The target is YhcF, a GntR-family DNA-binding transcriptional regulator from Bacillota.

Target sequence: MIVQLNLQCDVPLYLQLRNQIVLQIGEGLAQPGERLPTVRELAAQLGVNAMTVNKAYALLKQEGYLVQDRRAGTAVAKHFPPAADFTAKLERDLSLLTAESGLRGIDEETFLALCRKQYRRFGTGARTAKEGSGCSL

Starting nanobody, numbered sequentially along the chain: QVQLQESGGGLVQAGGSLRLSCAASGNTISNWVVGWYRQAPGKEREFVAGIRNSATLYADSVKGRFTISRDNAKNTVYLQMNSLKPEDTAVYYCAAAEGVLAEPYWGQGTQVTVSS

Nothing here is measured at the bench: every structure and every effect on binding is a computed prediction.

The first design makes two changes in the binder's CDR2, A55Y and T56L. A55 rests against the target's G28 and L29, while T56 only grazes target E27. Were the binder to take on both, the predicted result would be a large loss of binding, so the starting sequence stays as the parent. The complex can no longer be placed reliably. Tyrosine may be too bulky to lie so close to the target's backbone, though either change could be responsible.

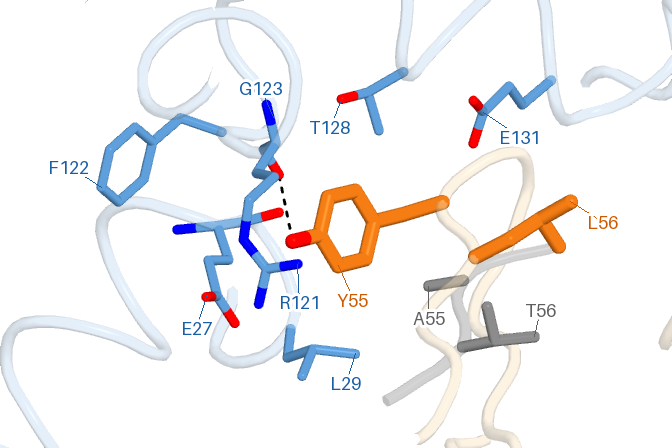
A55Y and T56L near target E27, L29 and R121, with old side chains in gray, new ones in orange and target residues in blue. Dashes in these pictures mark polar contacts in a single prediction; some don't hold up in repeat predictions, and the text doesn't count them.

P104I replaces a CDR3 proline that just brushes the target's M1. With P104I, the binder's modelled hold on the target loosens, and the change is dropped. No dependable binding arrangement emerges. Such a faint contact hardly explains the loss, but proline restricts the backbone, and it may help keep CDR3 in shape.

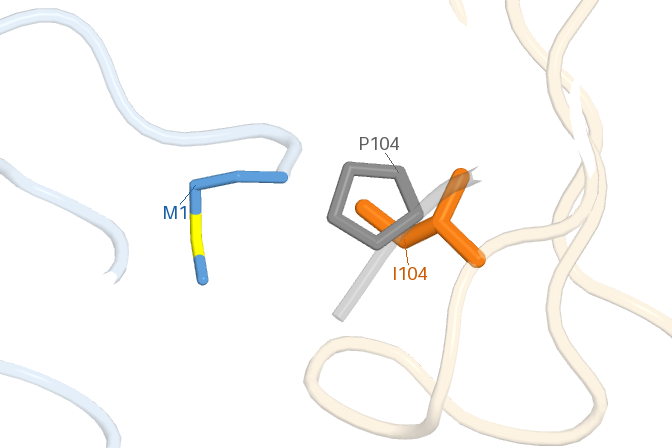
P104I beside target M1.

R52M alters a CDR2 arginine that forms a salt bridge with target E34, hydrogen-bonds to the backbone of L29, and lies against L29 and Q31. The R52M variant's predicted affinity sinks far below the parent's, and R52 stays. The variant's position on the target is uncertain. Methionine is long and flexible too, but it has neither a charge nor a side-chain hydrogen-bond donor, so arginine's polar tip is probably what matters.

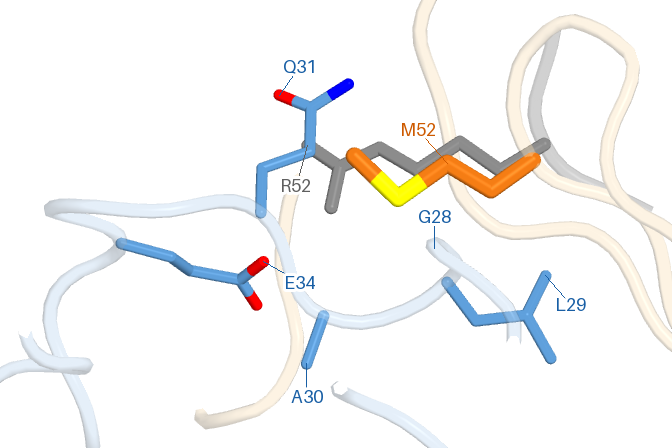
R52M, overlaid on the parent's pose, with target L29, Q31 and E34.

G99I adds a side chain in CDR3, where glycine makes only glancing contact with target E34. In silico, G99I should leave affinity about where it is, and the parent is kept. The isoleucine settles against E34 and the binder shifts on the target. Any benefit from the added contact may be spent on making room for it.

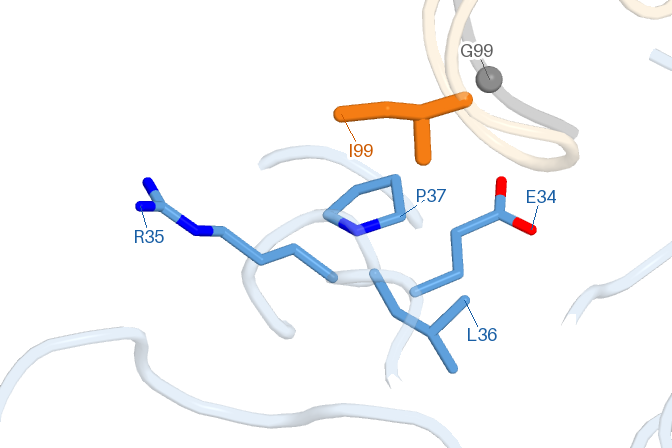
G99I with target E34, R35, L36 and P37.

The next design pairs L57I in CDR2 with E103D in CDR3. L57 lies against the target's E27 and L29, and E103 against its Q45. Should the binder carry both, its affinity is expected to hold roughly steady, so neither is adopted. I57 keeps L29 but gives up E27, the shorter D103 scarcely reaches Q45, and binder Y37 loses its hydrogen bond to the backbone of target I2. Those contacts appear dispensable in this parent.

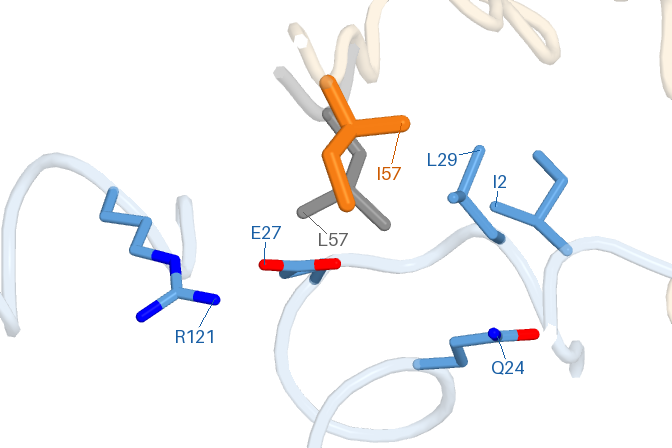
L57I with target I2, Q24, E27 and L29.

V100I lengthens a CDR3 valine that sits against target L29 and A30 and hydrogen-bonds through its backbone to E34. Seemingly, the V100I variant's computed affinity is higher than the parent's, and it becomes the new parent. Isoleucine keeps those contacts, reaches target Q24 and adds a backbone-to-backbone hydrogen bond with target I2. The extra carbon probably fills spare room while preserving valine's branch next to the backbone.

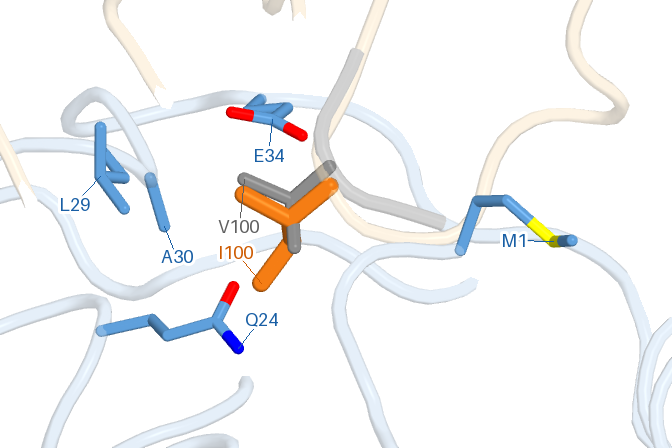
V100I among target Q24, L29, A30 and E34.

L57H puts a polar ring in place of the CDR2 leucine, which in this parent leans on target L29. Were the binder to take on L57H, the model shows essentially no change in binding, and leucine stays. Histidine touches both L29 and E27 and forms a hydrogen bond to E27. That bond may only repay the cost of pulling polar groups out of water.

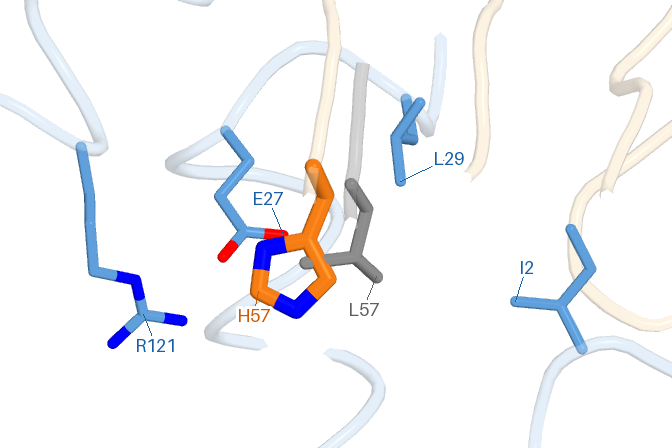
L57H next to target E27 and L29.

I100L swaps the CDR3 isoleucine for its isomer. I100 contacts target Q24, L29 and A30, and its backbone hydrogen-bonds to I2 and E34. With I100L, the binder's predicted grip loosens sharply, and the design is set aside. The model finds no convincing way to dock it. Leucine is the same size but branches one carbon farther out, which suggests that this site is sensitive to shape.

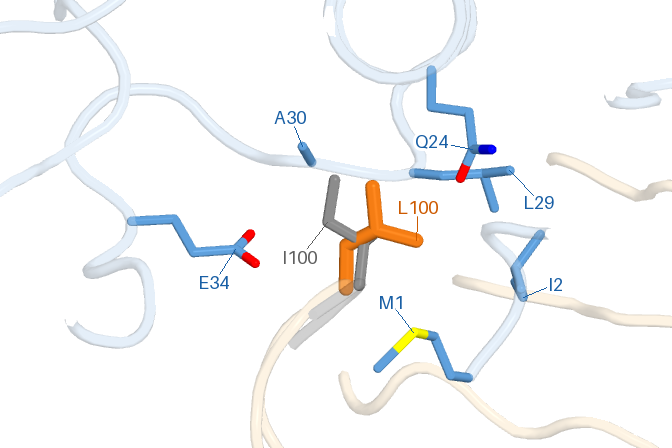
I100L among target I2, Q24, L29, A30 and E34.

G99D puts an aspartate at the CDR3 glycine that skims target E34. The G99D variant's modelled affinity falls well below the parent's, so glycine remains. No trustworthy complex results. Since isoleucine was tolerated here, simply having a side chain is unlikely to be the trouble. More plausibly, the new negative charge repels E34, which is also the salt-bridge partner of binder R52.

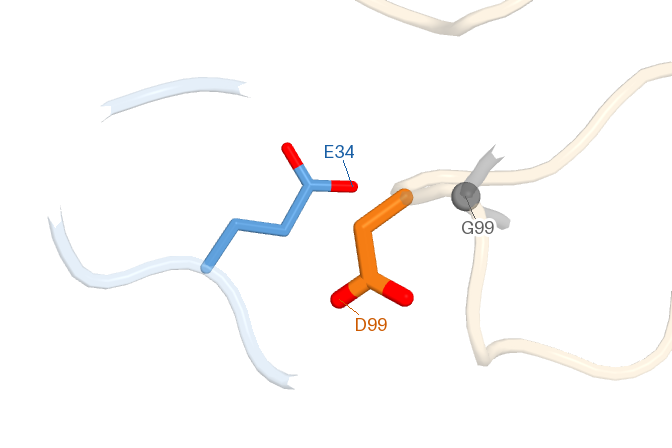
G99D beside target E34.

I100M offers an unbranched side chain where isoleucine meets target Q24, L29 and A30. In silico, I100M should lower affinity substantially, and it is not kept. Again the binder has no clear placement. Valine and isoleucine both branch at the β-carbon, while leucine and methionine do not. That branch may both fit the surface and steady the stretch of backbone that bonds to target E34.

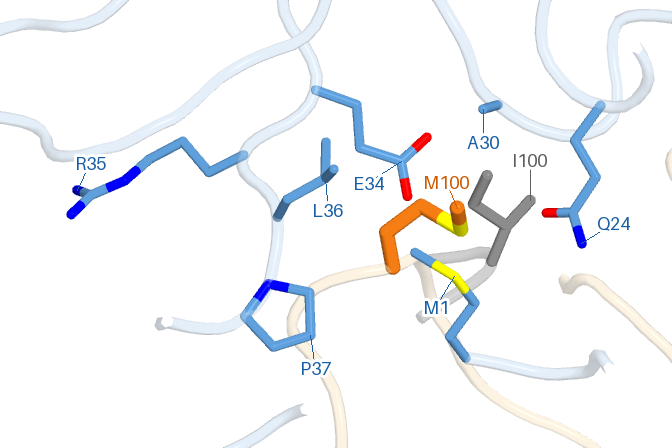
I100M with target Q24, A30, E34 and L36.

T28D in CDR1 comes together with A55V in CDR2. Binder T28 has no lasting contact with the target, and A55 sits on target G28. Should the binder carry both, its predicted affinity will rise, and this design takes over as the parent.

D28 still makes no steady contact, and V55 stays on G28. Elsewhere, binder V33 and F47 pick up target M1, and L57 regains E27, while Y37 loses its hydrogen bond to M1's backbone and F47 leaves I2. Valine may cover the exposed glycine better and nudge the interface, but the gain belongs to the pair, since neither change is tested alone.

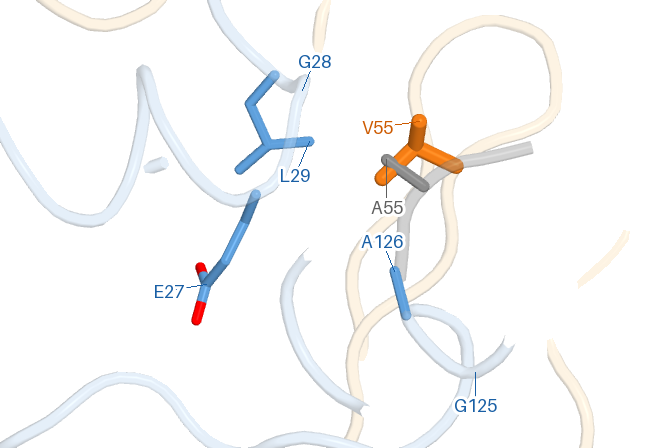
A55V with target E27, G28 and L29.

V55R and G99Y introduce large side chains in CDR2 and CDR3, where V55 covers target G28 and G99 lightly touches target E34. The variant's computed affinity appears far lower than the parent's, and both changes are discarded. Its binding mode is unresolved. Crowding at either site could explain this, and it is the second large loss to involve a big residue at position 55.

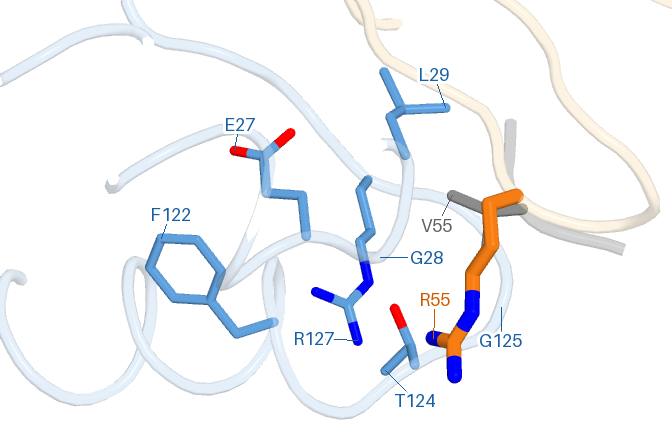
V55R near target E27, G28, L29 and F122.

L57H now returns on the current parent, where L57 contacts target M1, E27 and L29. Were the binder to take it on here, the expected result would be a heavy loss of binding, so L57 is retained.

Histidine touches only E27, without the earlier hydrogen bond, and binder Y58 loses a backbone-to-backbone hydrogen bond with target A129. The same change was neutral before T28D and A55V. Leucine seems to have taken on more work since then, a reminder that a substitution's effect depends on the sequence around it.

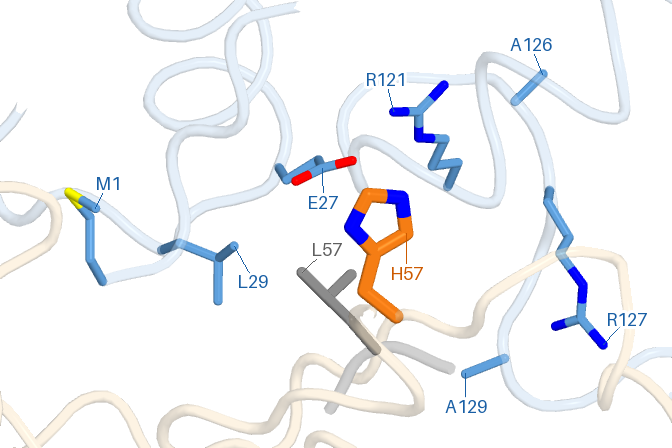
L57H with target M1, E27, L29 and A129.

A59Q changes a CDR2 alanine that has no regular contact with the target. With A59Q, the binder's predicted hold is about the same, and the parent stands. Glutamine finds no steady partner either, so the position probably lies outside the working interface.

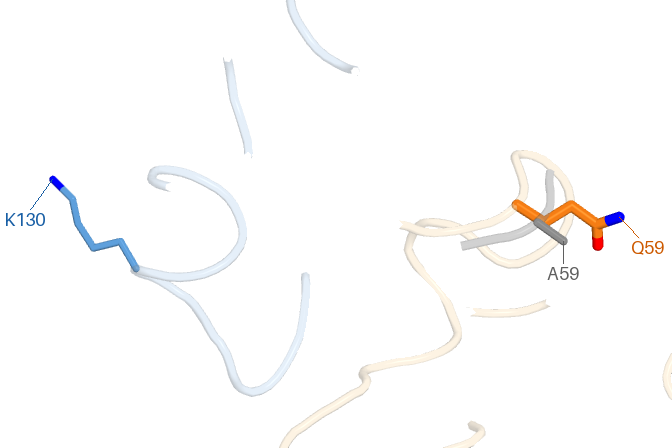
A59Q and target K130.

I100V restores the original CDR3 valine. In this parent, I100 contacts target Q24, L29, A30 and L36, with its backbone bonded to E34. The I100V variant's modelled affinity drops below the parent's, so isoleucine stays.

Valine keeps L29, A30 and the E34 bond, and gains a backbone hydrogen bond with target M1, but no longer reaches Q24 or L36. Binder V33 also loses M1, while Y37 and P104 lose a hydrogen bond and a contact, respectively, with I2. Isoleucine has now beaten valine in two backgrounds, most likely by filling the site more completely.

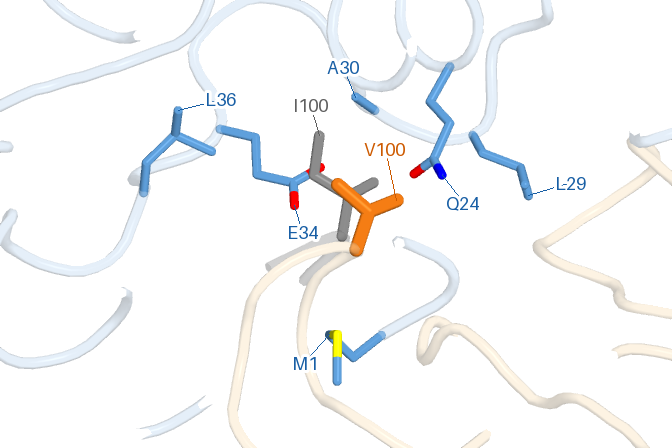
I100V among target M1, Q24, L29, A30 and L36.

L101W and P104T both fall in CDR3. L101 nestles among target I21, L36, P37 and L42 and hydrogen-bonds through its backbone to Q45, while P104 rests on target I2. In silico, the pair should weaken binding greatly, and neither is carried forward. The model cannot settle on a complex. Tryptophan may overfill the hydrophobic pocket, and losing the proline has been costly before, so both are suspects.

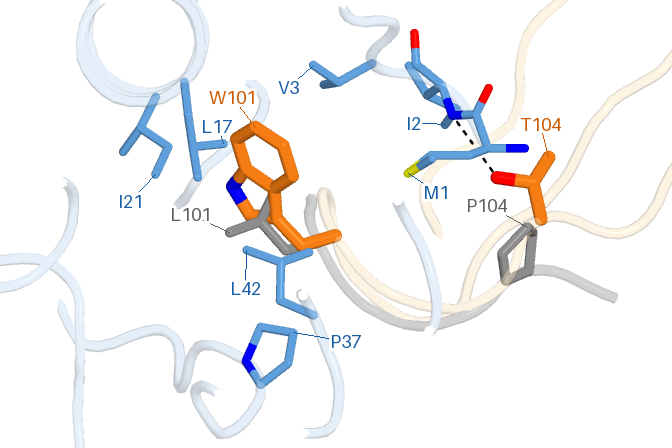
L101W and P104T with target I2, I21, P37 and L42.

G35W places a large aromatic ring at the end of CDR1, where glycine makes no consistent target contact. Should the binder carry G35W, its affinity is predicted to rise, and this design becomes the parent. W35 lies against target I2, and binder V33 moves from M1 to L29. The glycine probably leaves a hollow beside the target's hydrophobic N-terminus, which tryptophan can fill.

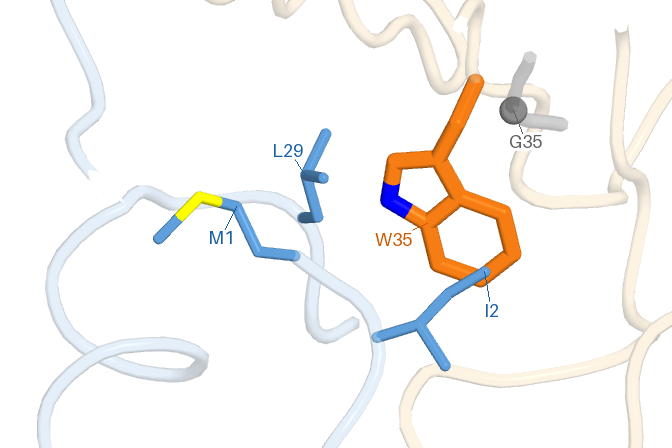
G35W with target M1, I2 and L29.

Y58R in CDR2 is paired with L101M in CDR3. Y58 has no steady target contact in this parent, while L101 occupies the pocket of target I21, L36, P37 and L42. The variant's predicted affinity comes out far below the parent's, and the parent is kept. No reliable docking is found. Flexible methionine may fill the pocket less well than leucine, but an effect of the new arginine cannot be excluded.

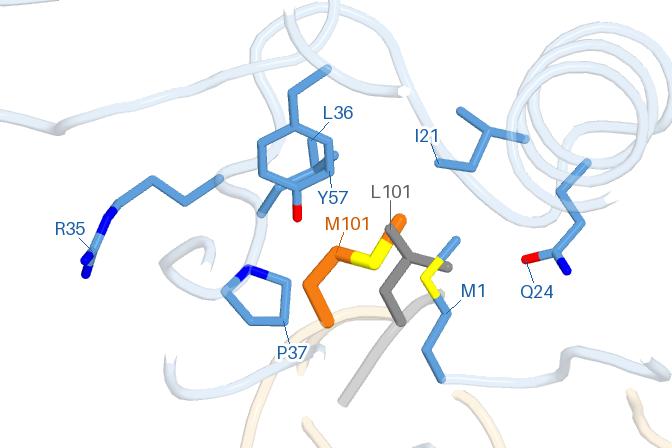
L101M among target I21, Q24, L36 and P37.

The best design overall carries T28D, G35W, A55V and V100I. Its predicted binding is far better than that of the starting nanobody, though confidence in the modelled interface is only moderate.

Final sequence: QVQLQESGGGLVQAGGSLRLSCAASGNDISNWVVWWYRQAPGKEREFVAGIRNSVTLYADSVKGRFTISRDNAKNTVYLQMNSLKPEDTAVYYCAAAEGILAEPYWGQGTQVTVSS

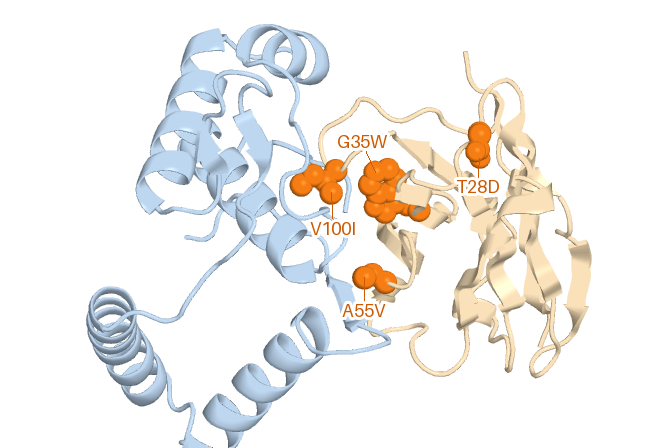
The whole final complex, with the target in pale blue, the binder in pale orange and side chains that differ from the start as orange spheres.

So what does YhcF want from a binder? The predictions favor closely fitted hydrophobic side chains alongside a polar anchor. That anchor is arginine at binder position 52, pairing with target E34 and bonding to the backbone of L29. Position 100 needs a β-branched residue, preferably isoleucine, against target Q24, L29 and A30. Leucine at 101 sits in the pocket of target I21, L36, P37 and L42, though it was only ever replaced alongside other changes.

The models also favor enclosing target I2, with tryptophan at binder position 35 joining Y37, P104 and W106, while F47 covers target M1. Along the target's E27 to L29 stretch, a compact valine at 55 and leucine at 57 do well. Binder D60 forms a salt bridge with target K117 in the final model, but its value is untested.

The predictions argue against removing R52 or P104, putting leucine or methionine at 100, placing a negative charge at 99, or using histidine at 57 once D28 and V55 are present. Large residues at 55 and substitutes at 101 are also doubtful, on the weaker evidence of paired changes. Added bulk is favored where there seems to be room for it, as beside target I2.